# Mutating a minibinder against N5-carboxyaminoimidazole ribonucleotide mutase

The target, N5-carboxyaminoimidazole ribonucleotide mutase: MASEKKKIAQSASKASSAKTDASKTPDVGIIMGSDSDLETMKEAAKVLHEFKIPYEIRVISAHRTPDDMAEYAKTAIDRGLKVIIAGAGGAAHLPGMTASHTTLPVIGVPVVSRTLGGIDSLYSIVQMPAGIPVATVAIGNAKNAGLLAAQILSIADKSLQNKLQEYRQSMAEESRAKNKKL

The starting minibinder, 64 residues long: GITRPSLDEAVDAVLAALKRLRANGFTGDIEVIISYDPDSEIPDEVSAYVFDEDGNELDIEADN

Here is the predicted structure of the unmutated complex.
Amino acid sequence: MASEKKKIAQSASKASSAKTDASKTPDVGIIMGSDSDLETMKEAAKVLHEFKIPYEIRVISAHRTPDDMAEYAKTAIDRGLKVIIAGAGGAAHLPGMTASHTTLPVIGVPVVSRTLGGIDSLYSIVQMPAGIPVATVAIGNAKNAGLLAAQILSIADKSLQNKLQEYRQSMAEESRAKNKKL
Amino acid sequence: GITRPSLDEAVDAVLAALKRLRANGFTGDIEVIISYDPDSEIPDEVSAYVFDEDGNELDIEADN
């Protein structure tokens, strides 16, 4: 009877609602419907971390708490979120569902699937009806979702805009350095 | 704080534990909360919650 091996550290009690402490309001919410998407989606968080942008990651089980995904989107503006990044792997319709419940910008990340390489997830995101947009990045490219979120935030944040310009300069310098190593 | 593993290290540890759990045949639901706020006195959070098919939270410890 040793199927469960170790306690994973936890700081929250039983999930009872989507209400959050207003003093811990992130700028970007990164959501997905399964822990199987976390390996891909954590790359968006790494980008935001590099830029010192407050964020949260939520894996929300559509099976156990199906209303929690919609509630996350509905309350997002009032909670102070500015951008939502939604993974489309285990819950392929999550980006579209999120976008239908909020006016915040939603960035969809198609997650690689075993059978179709993520093409089915990509289609579920980009085929949103007119009036409910989802900004979509390449399959598996959560890093670019993080960068796009930072770019959106930078419209009203000059310091962040400068950091993004420095980021671009650093990439260019690395590229030129590699070309000189012949 | 300064004495804890970095947020990235904590995220990787939780992810590794969840992958081991799935590899051992666990099919129940998993929920995760991770938060980062450089301007908050509240520590960063990395938490996972595991539920059986009946929705009961299971007491799972991470290890290696």

The site on the target comprised a helix carrying Asp35, Leu38, Glu39, Lys42, Lys46 and His49, the neighboring strand from Tyr55 to Ile60, and nearby loops. In the starting model, the binder laid its helix against the target's helix, while its second strand paired with the target's strand through backbone hydrogen bonds.

All structures and effects on binding here were computed, not measured. Each variant was built on and compared with the parent, meaning the best design up to that point. Mutations always refer to the binder.

1. Ile34→Tyr/Asp63→Glu was expected to reduce affinity. In the pairing strand, Tyr34 kept isoleucine's backbone hydrogen bond and packing with target Ile57, and also reached target Tyr55. The binder shifted, however, and its loop residues Asp37 and Glu61 lost target contacts. The ring may have been awkward to accommodate, although the change at 63, a tail position with no lasting contact, could also have contributed.

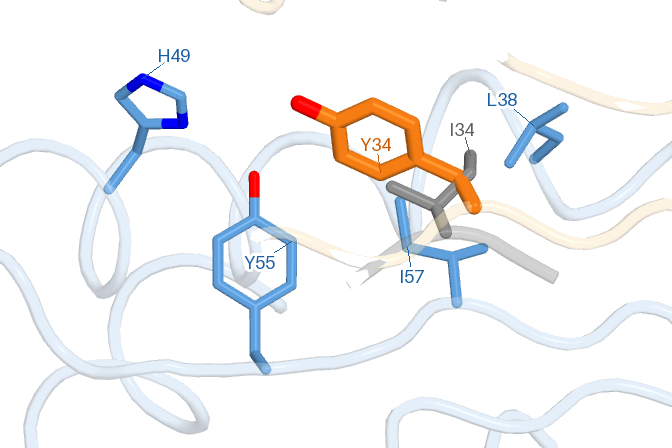
Ile34→Tyr near target Tyr55 and Ile57, with the old side chain in gray, the new one in orange and target residues in blue. Only one of the repeated predictions is pictured each time, with dashes for its possible hydrogen bonds; the text counts only contacts that most of the models share.

2. With Ile34→Thr/Ala48→His, predicted affinity fell. Thr34 still bonded to and packed against target Ile57, but put a polar hydroxyl beside a hydrophobic side chain. In the third strand, Ala48 had only grazed target Ile8 and Ala9, and histidine found no regular partner. The binder adopted a different pose, which these small contact changes did not readily explain.

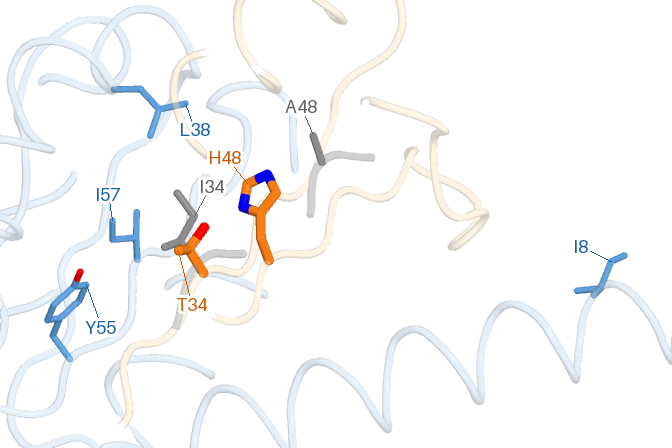
Ile34→Thr/Ala48→His with target Ile8, Leu38, Tyr55 and Ile57.

3. Arg22→Ala/Glu61→Asp was also expected to weaken binding. Alanine removed the salt bridge from the binder's helix to target Asp35. In the tail, Asp61 lost glutamate's backbone hydrogen bond to target Lys6 and its packing on Lys7. As the binder moved, target Lys42 traded binder Asp12 for Asp8 as its partner. Either mutation could have accounted for the decline.

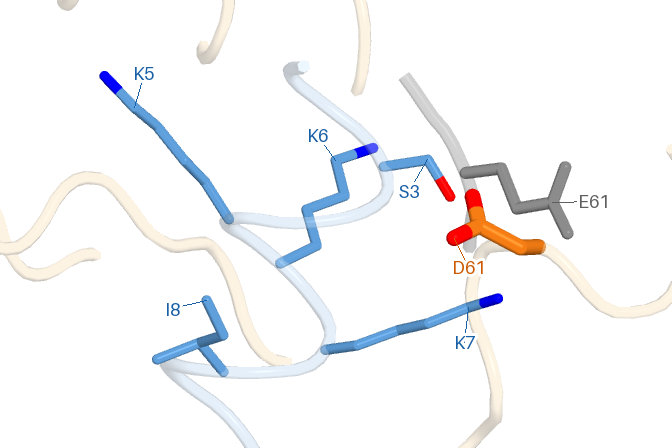
Glu61→Asp beside target Lys6, Lys7 and Ile8.

4. Asp29→Ser/Tyr36→Val brought a large drop in expected affinity. Loop residue Asp29 had hydrogen-bonded to target Ser61 and touched His63 and Arg64. At the far end of the pairing strand, Tyr36 had rested against target His49, Lys52, Ile53 and Tyr55. The variant could not be placed reliably, so its contacts were unknown, but shrinking both residues plausibly loosened both ends of the strand.

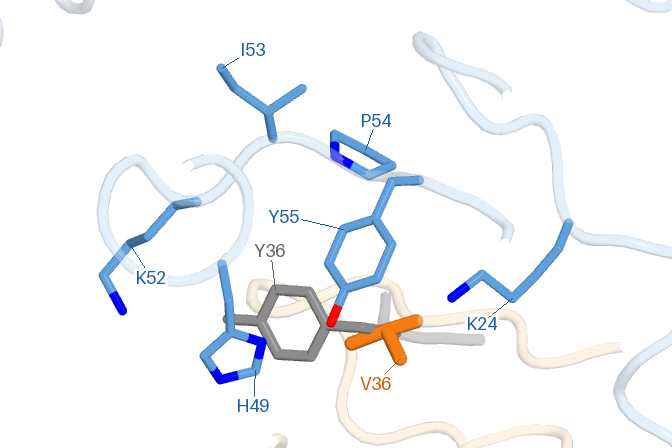
Tyr36→Val with target His49, Lys52, Ile53 and Tyr55.

5. The models pointed to lower affinity for Tyr49→Ser/Ile60→Lys. Neither side chain at binder position 49, in the third strand, engaged the target consistently. Ile60 in the tail had packed against target Lys6 and Ile8, whereas lysine lost both and the pose shifted. A positive charge may have suited this lysine-rich stretch poorly, or losing Tyr49 may have affected the binder's own fold.

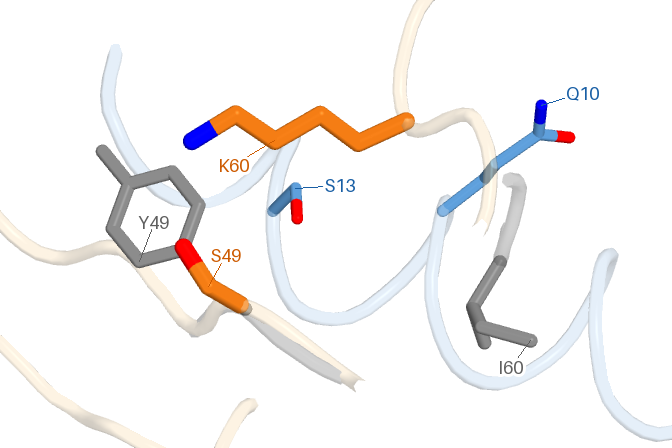
Ile60→Lys/Tyr49→Ser near target Gln10 and Ser13, with the old binder laid onto the new pose.

6. Glu45→Gln/Glu61→Asp was expected to reduce affinity sharply. Binder loop position 45 had no persistent target contact before or after, while Asp61 again let go of target Lys6 and Lys7. The binder shifted, separating its Leu15 from target Lys42 and its Tyr36 from target Ile53. The shorter acid had now appeared in two weaker variants, though never alone, and the contacts left the size of this drop unexplained.

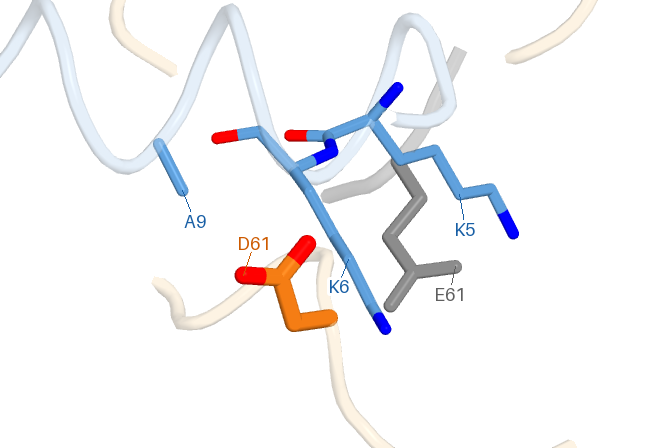
Glu61→Asp near target Lys5, Lys6 and Ala9, with the old binder laid onto the new pose.

7. For Ile34→Val/Tyr36→Lys, predicted binding was much weaker. Both strand residues kept their backbone hydrogen bonds, and Val34 still packed against target Ile57. Lys36 retained target Tyr55 but gave up tyrosine's contacts with His49, Lys52 and Ile53, and the pose moved. Backbone pairing alone was evidently not enough, and losing the ring's broad contact was a plausible cause.

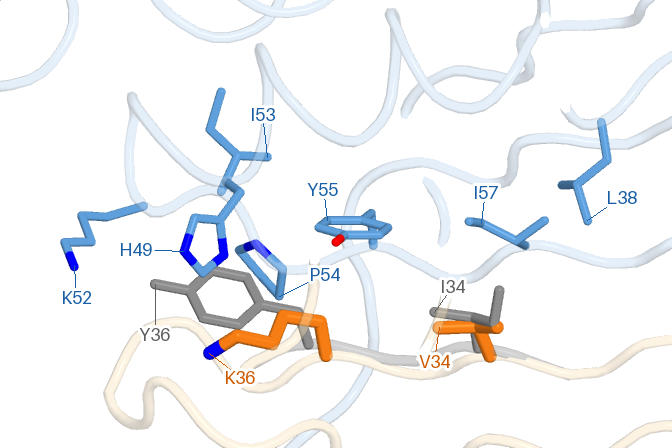
Ile34→Val/Tyr36→Lys with target His49, Lys52, Ile53, Tyr55 and Ile57.

8. Asp12→Gly/Val14→Tyr, both in the binder's helix, lowered expected affinity. Gly12 lost the salt bridge to target Lys42, and glycine also tends to destabilize helices. Val14 had just brushed target Ile8, while Tyr14 lay against Asp35 and Leu38 in a different binding pose. That added packing apparently did not make up for the other changes.

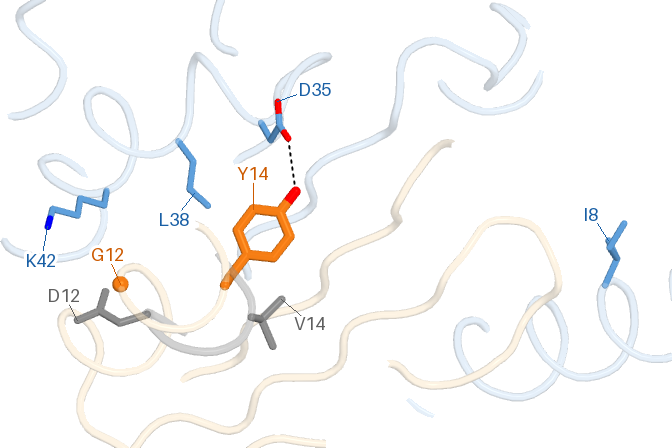
Asp12→Gly/Val14→Tyr with target Ile8, Asp35, Leu38 and Lys42.

9. A steep loss of affinity was predicted for Val32→Met/Ala48→Phe. In the pairing strand, Met32 preserved valine's backbone bond and packing with target Val59 and extended to Leu38 and Ile57. Phe48 made no sustained target contact. The binder shifted and its tail lost contacts with target Lys7 and Ile8, suggesting that extra bulk at one or both positions disturbed the fit.

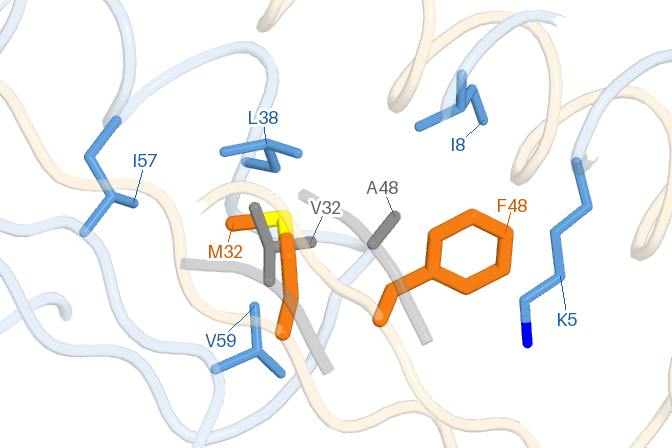
Val32→Met/Ala48→Phe with target Ile8, Leu38, Ile57 and Val59.

10. Leu21→Glu/Tyr36→Arg was expected to enhance affinity, and it became the new parent. Helix position 21 had no steady partner on the target as either residue. In a different pose, Arg36 gave up tyrosine's backbone pairing with target Tyr55, but packed against His49 and hydrogen-bonded to its backbone. It also sat near the like-charged target Lys52. The gain could have come from the new bond, the new pose or an indirect effect of Glu21.

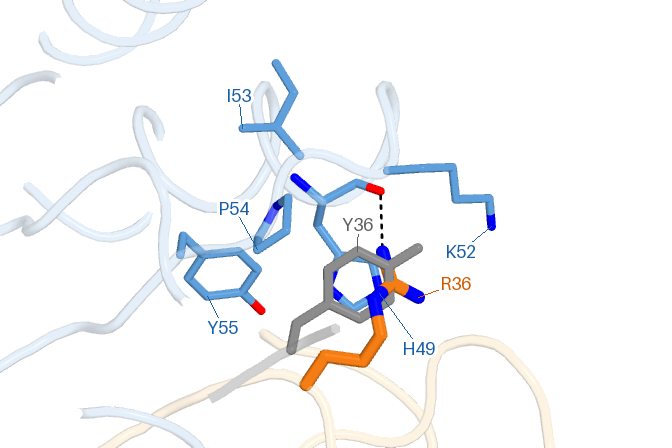
Tyr36→Arg with target His49, Lys52 and Tyr55.

11. Against this parent, Leu7→Phe/Asp8→Ala was expected to reduce affinity greatly. Near the start of the binder's helix, Leu7 had packed on target Ala45 and Lys46, and Asp8 had formed salt bridges with Lys42 and Lys46. No trustworthy arrangement emerged for the variant. Removing the acid while enlarging its neighbor may have spoiled both the charge and shape match between the helices.

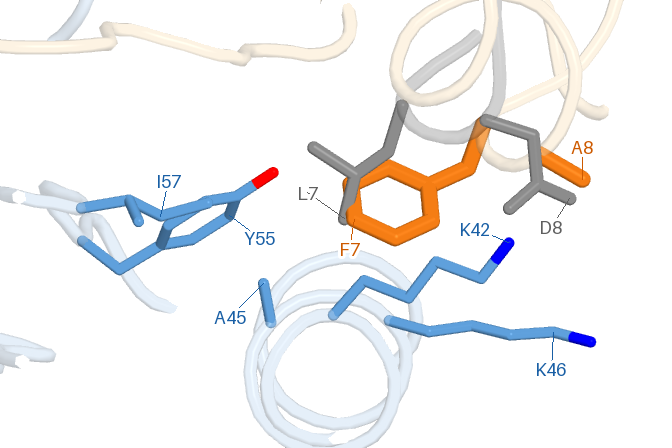
Leu7→Phe/Asp8→Ala facing target Lys42, Ala45 and Lys46.

12. Modelled affinity declined with Val32→Tyr/Arg36→Thr. Tyr32 reached target Leu38 and hydrogen-bonded to the backbone of Asp35, but lost valine's backbone pairing with Val59. Thr36 paired with target Tyr55 while giving up His49. The pose shifted, and binder Asp8 lost its bridge to target Lys42. As with methionine, a larger residue at 32 touched more of the target without the variant benefiting.

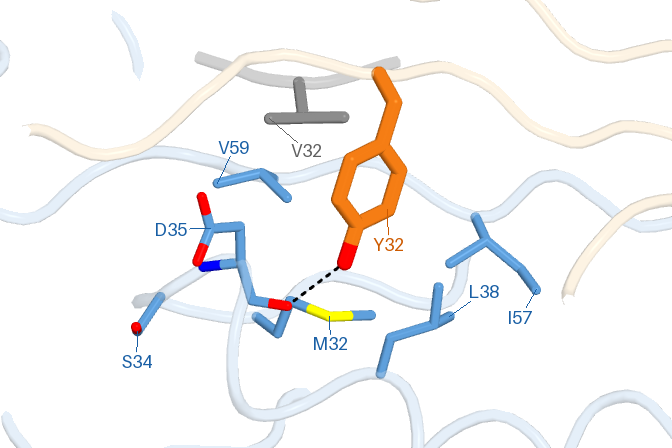
Val32→Tyr with target Asp35, Leu38, Ile57 and Val59.

13. Ser35→Leu/Asp44→Glu was expected to bind less tightly than the parent. In the pairing strand, Leu35 packed against target Lys19 and Glu56, where serine had made only glancing contact. In the following loop, Asp44 had made a backbone hydrogen bond with target His49 and a salt bridge with Lys52, but Glu44 kept only the packing on His49. Hydrophobic contact with charged side chains may have been poor compensation.

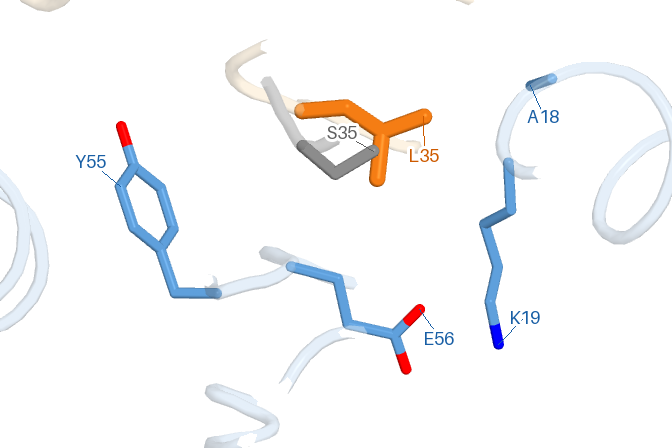
Ser35→Leu near target Lys19, Tyr55 and Glu56.

14. Arg22→Asp/Asp29→Lys reduced predicted affinity. Asp22 lost the salt bridge to target Asp35, placing an acid where a base had complemented the target. Lys29 exchanged the hydrogen bond to target Ser61 for a salt bridge with Asp68, and the binder shifted. This second replacement of Arg22 was consistent with its bridge being useful, although the two charge reversals could not be separated.

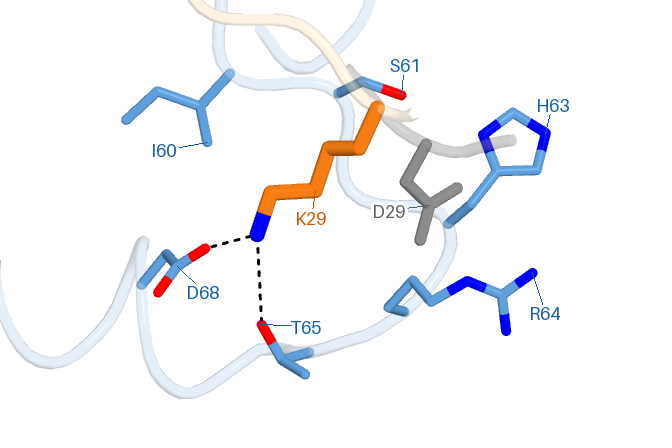
Asp29→Lys with target Ser61, His63, Arg64 and Asp68.

15. Ile30→Tyr/Arg36→Tyr raised expected affinity and was carried forward as the parent, with Glu21 retained. At the start of the pairing strand, Tyr30 kept isoleucine's contact with target Asp35 and backbone bond to Ser61. It added hydrogen bonds to Asp35's side chain and backbone, plus packing on Val59 and Ser61. Tyr36 regained target Lys52, Ile53 and Tyr55, and binder Asp29 gained a hydrogen bond to target His63. Both ends of the strand seemed better seated, so neither tyrosine could take sole credit.

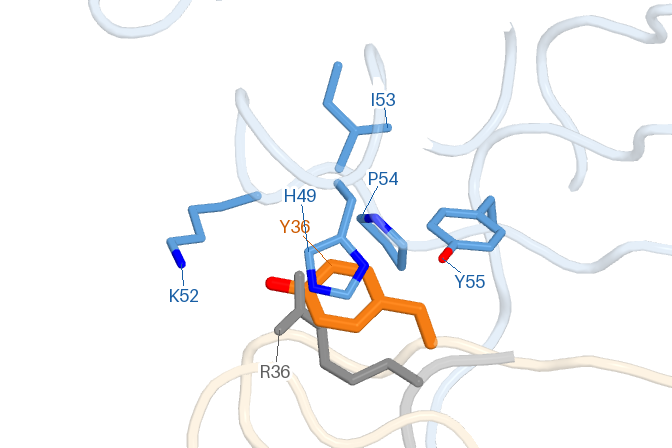
Arg36→Tyr with target His49, Lys52, Ile53 and Tyr55.

16. Tyr30→Phe/Ile33→Val was expected to leave affinity about unchanged, and the parent stayed. Without the hydroxyl, Phe30 lost the bonds to target Asp35 and only skimmed Val59. Further along the strand, Val33 kept target Arg58 but lost Lys19. These losses did not explain the neutral outcome. Either Tyr30's hydrogen bonds mattered less than they appeared to, or valine offset their removal.

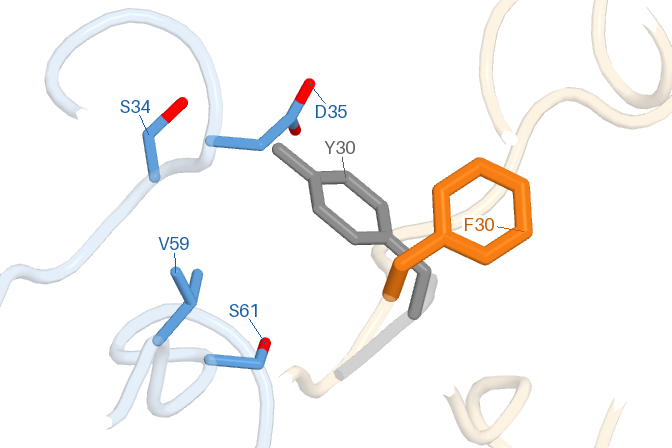
Tyr30→Phe with target Ser34, Asp35, Val59 and Ser61.

17. With Leu7→Phe/Asp37→Tyr, expected affinity fell a long way. Phe7 kept leucine's contacts with target Lys42, Ala45 and Lys46 and added His49 and Tyr55. In the loop, Tyr37 spread from target Lys24 onto Thr25 and Pro26. Yet the binder shifted and its Asp8 lost the bridge to target Lys42. Both variants containing Phe7 fared much worse, hinting that the ring displaced the helix, though each carried a second mutation.

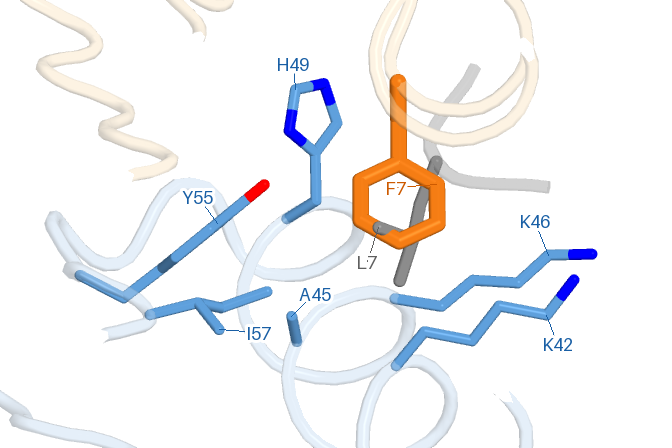
Leu7→Phe with target Lys42, Ala45, Lys46, His49 and Tyr55.

The best design was variant 15: GITRPSLDEAVDAVLAALKRERANGFTGDYEVIISYDPDSEIPDEVSAYVFDEDGNELDIEADN

It differed from the start only by Leu21→Glu/Ile30→Tyr, since position 36 had returned to tyrosine. Its interface was modelled with confidence, and its expected affinity was far higher than the starting design's.

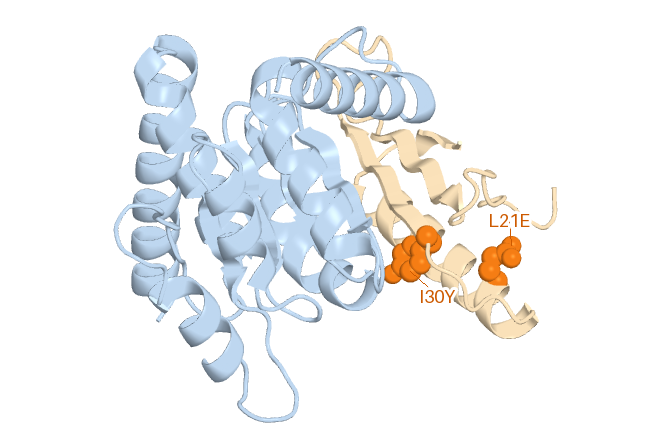
The final complex, with the target in pale blue, the binder in pale orange and the side chains that differ from the start as orange spheres.

Because mutations came in pairs, the preferences at individual positions remain inferences. The predictions favored a binder strand paired with target Ser61, Val59, Ile57 and Tyr55 through positions 30, 32, 34 and 36. Its middle suited the branched hydrophobic residues Val32 and Ile34, and its ends accepted rings. Tyrosine and phenylalanine both served at 30. At 36, tyrosine covered target His49, Lys52, Ile53 and Tyr55, and arginine was workable in another pose, whereas variants with valine, lysine or threonine did worse.

On the binder's helix, the models favored aliphatic side chains at 7, 11 and 15 against the target surface from Leu38 to Lys46. These were flanked by matching charges: Asp8 for target Lys42 and Lys46, and Arg22 for target Asp35. In the loops, they favored keeping Asp29 near target His63 and Asp44 near target His49. Glu21 was retained without any direct role at the interface.

The changes to avoid, according to these predictions, were extra bulk at 7, 32 or 34, removal of the helix's salt bridges, and substitutions that released the binder's tail. Several variants gained contacts yet lost expected affinity, so a new contact was no reason to accept a poorer fit elsewhere.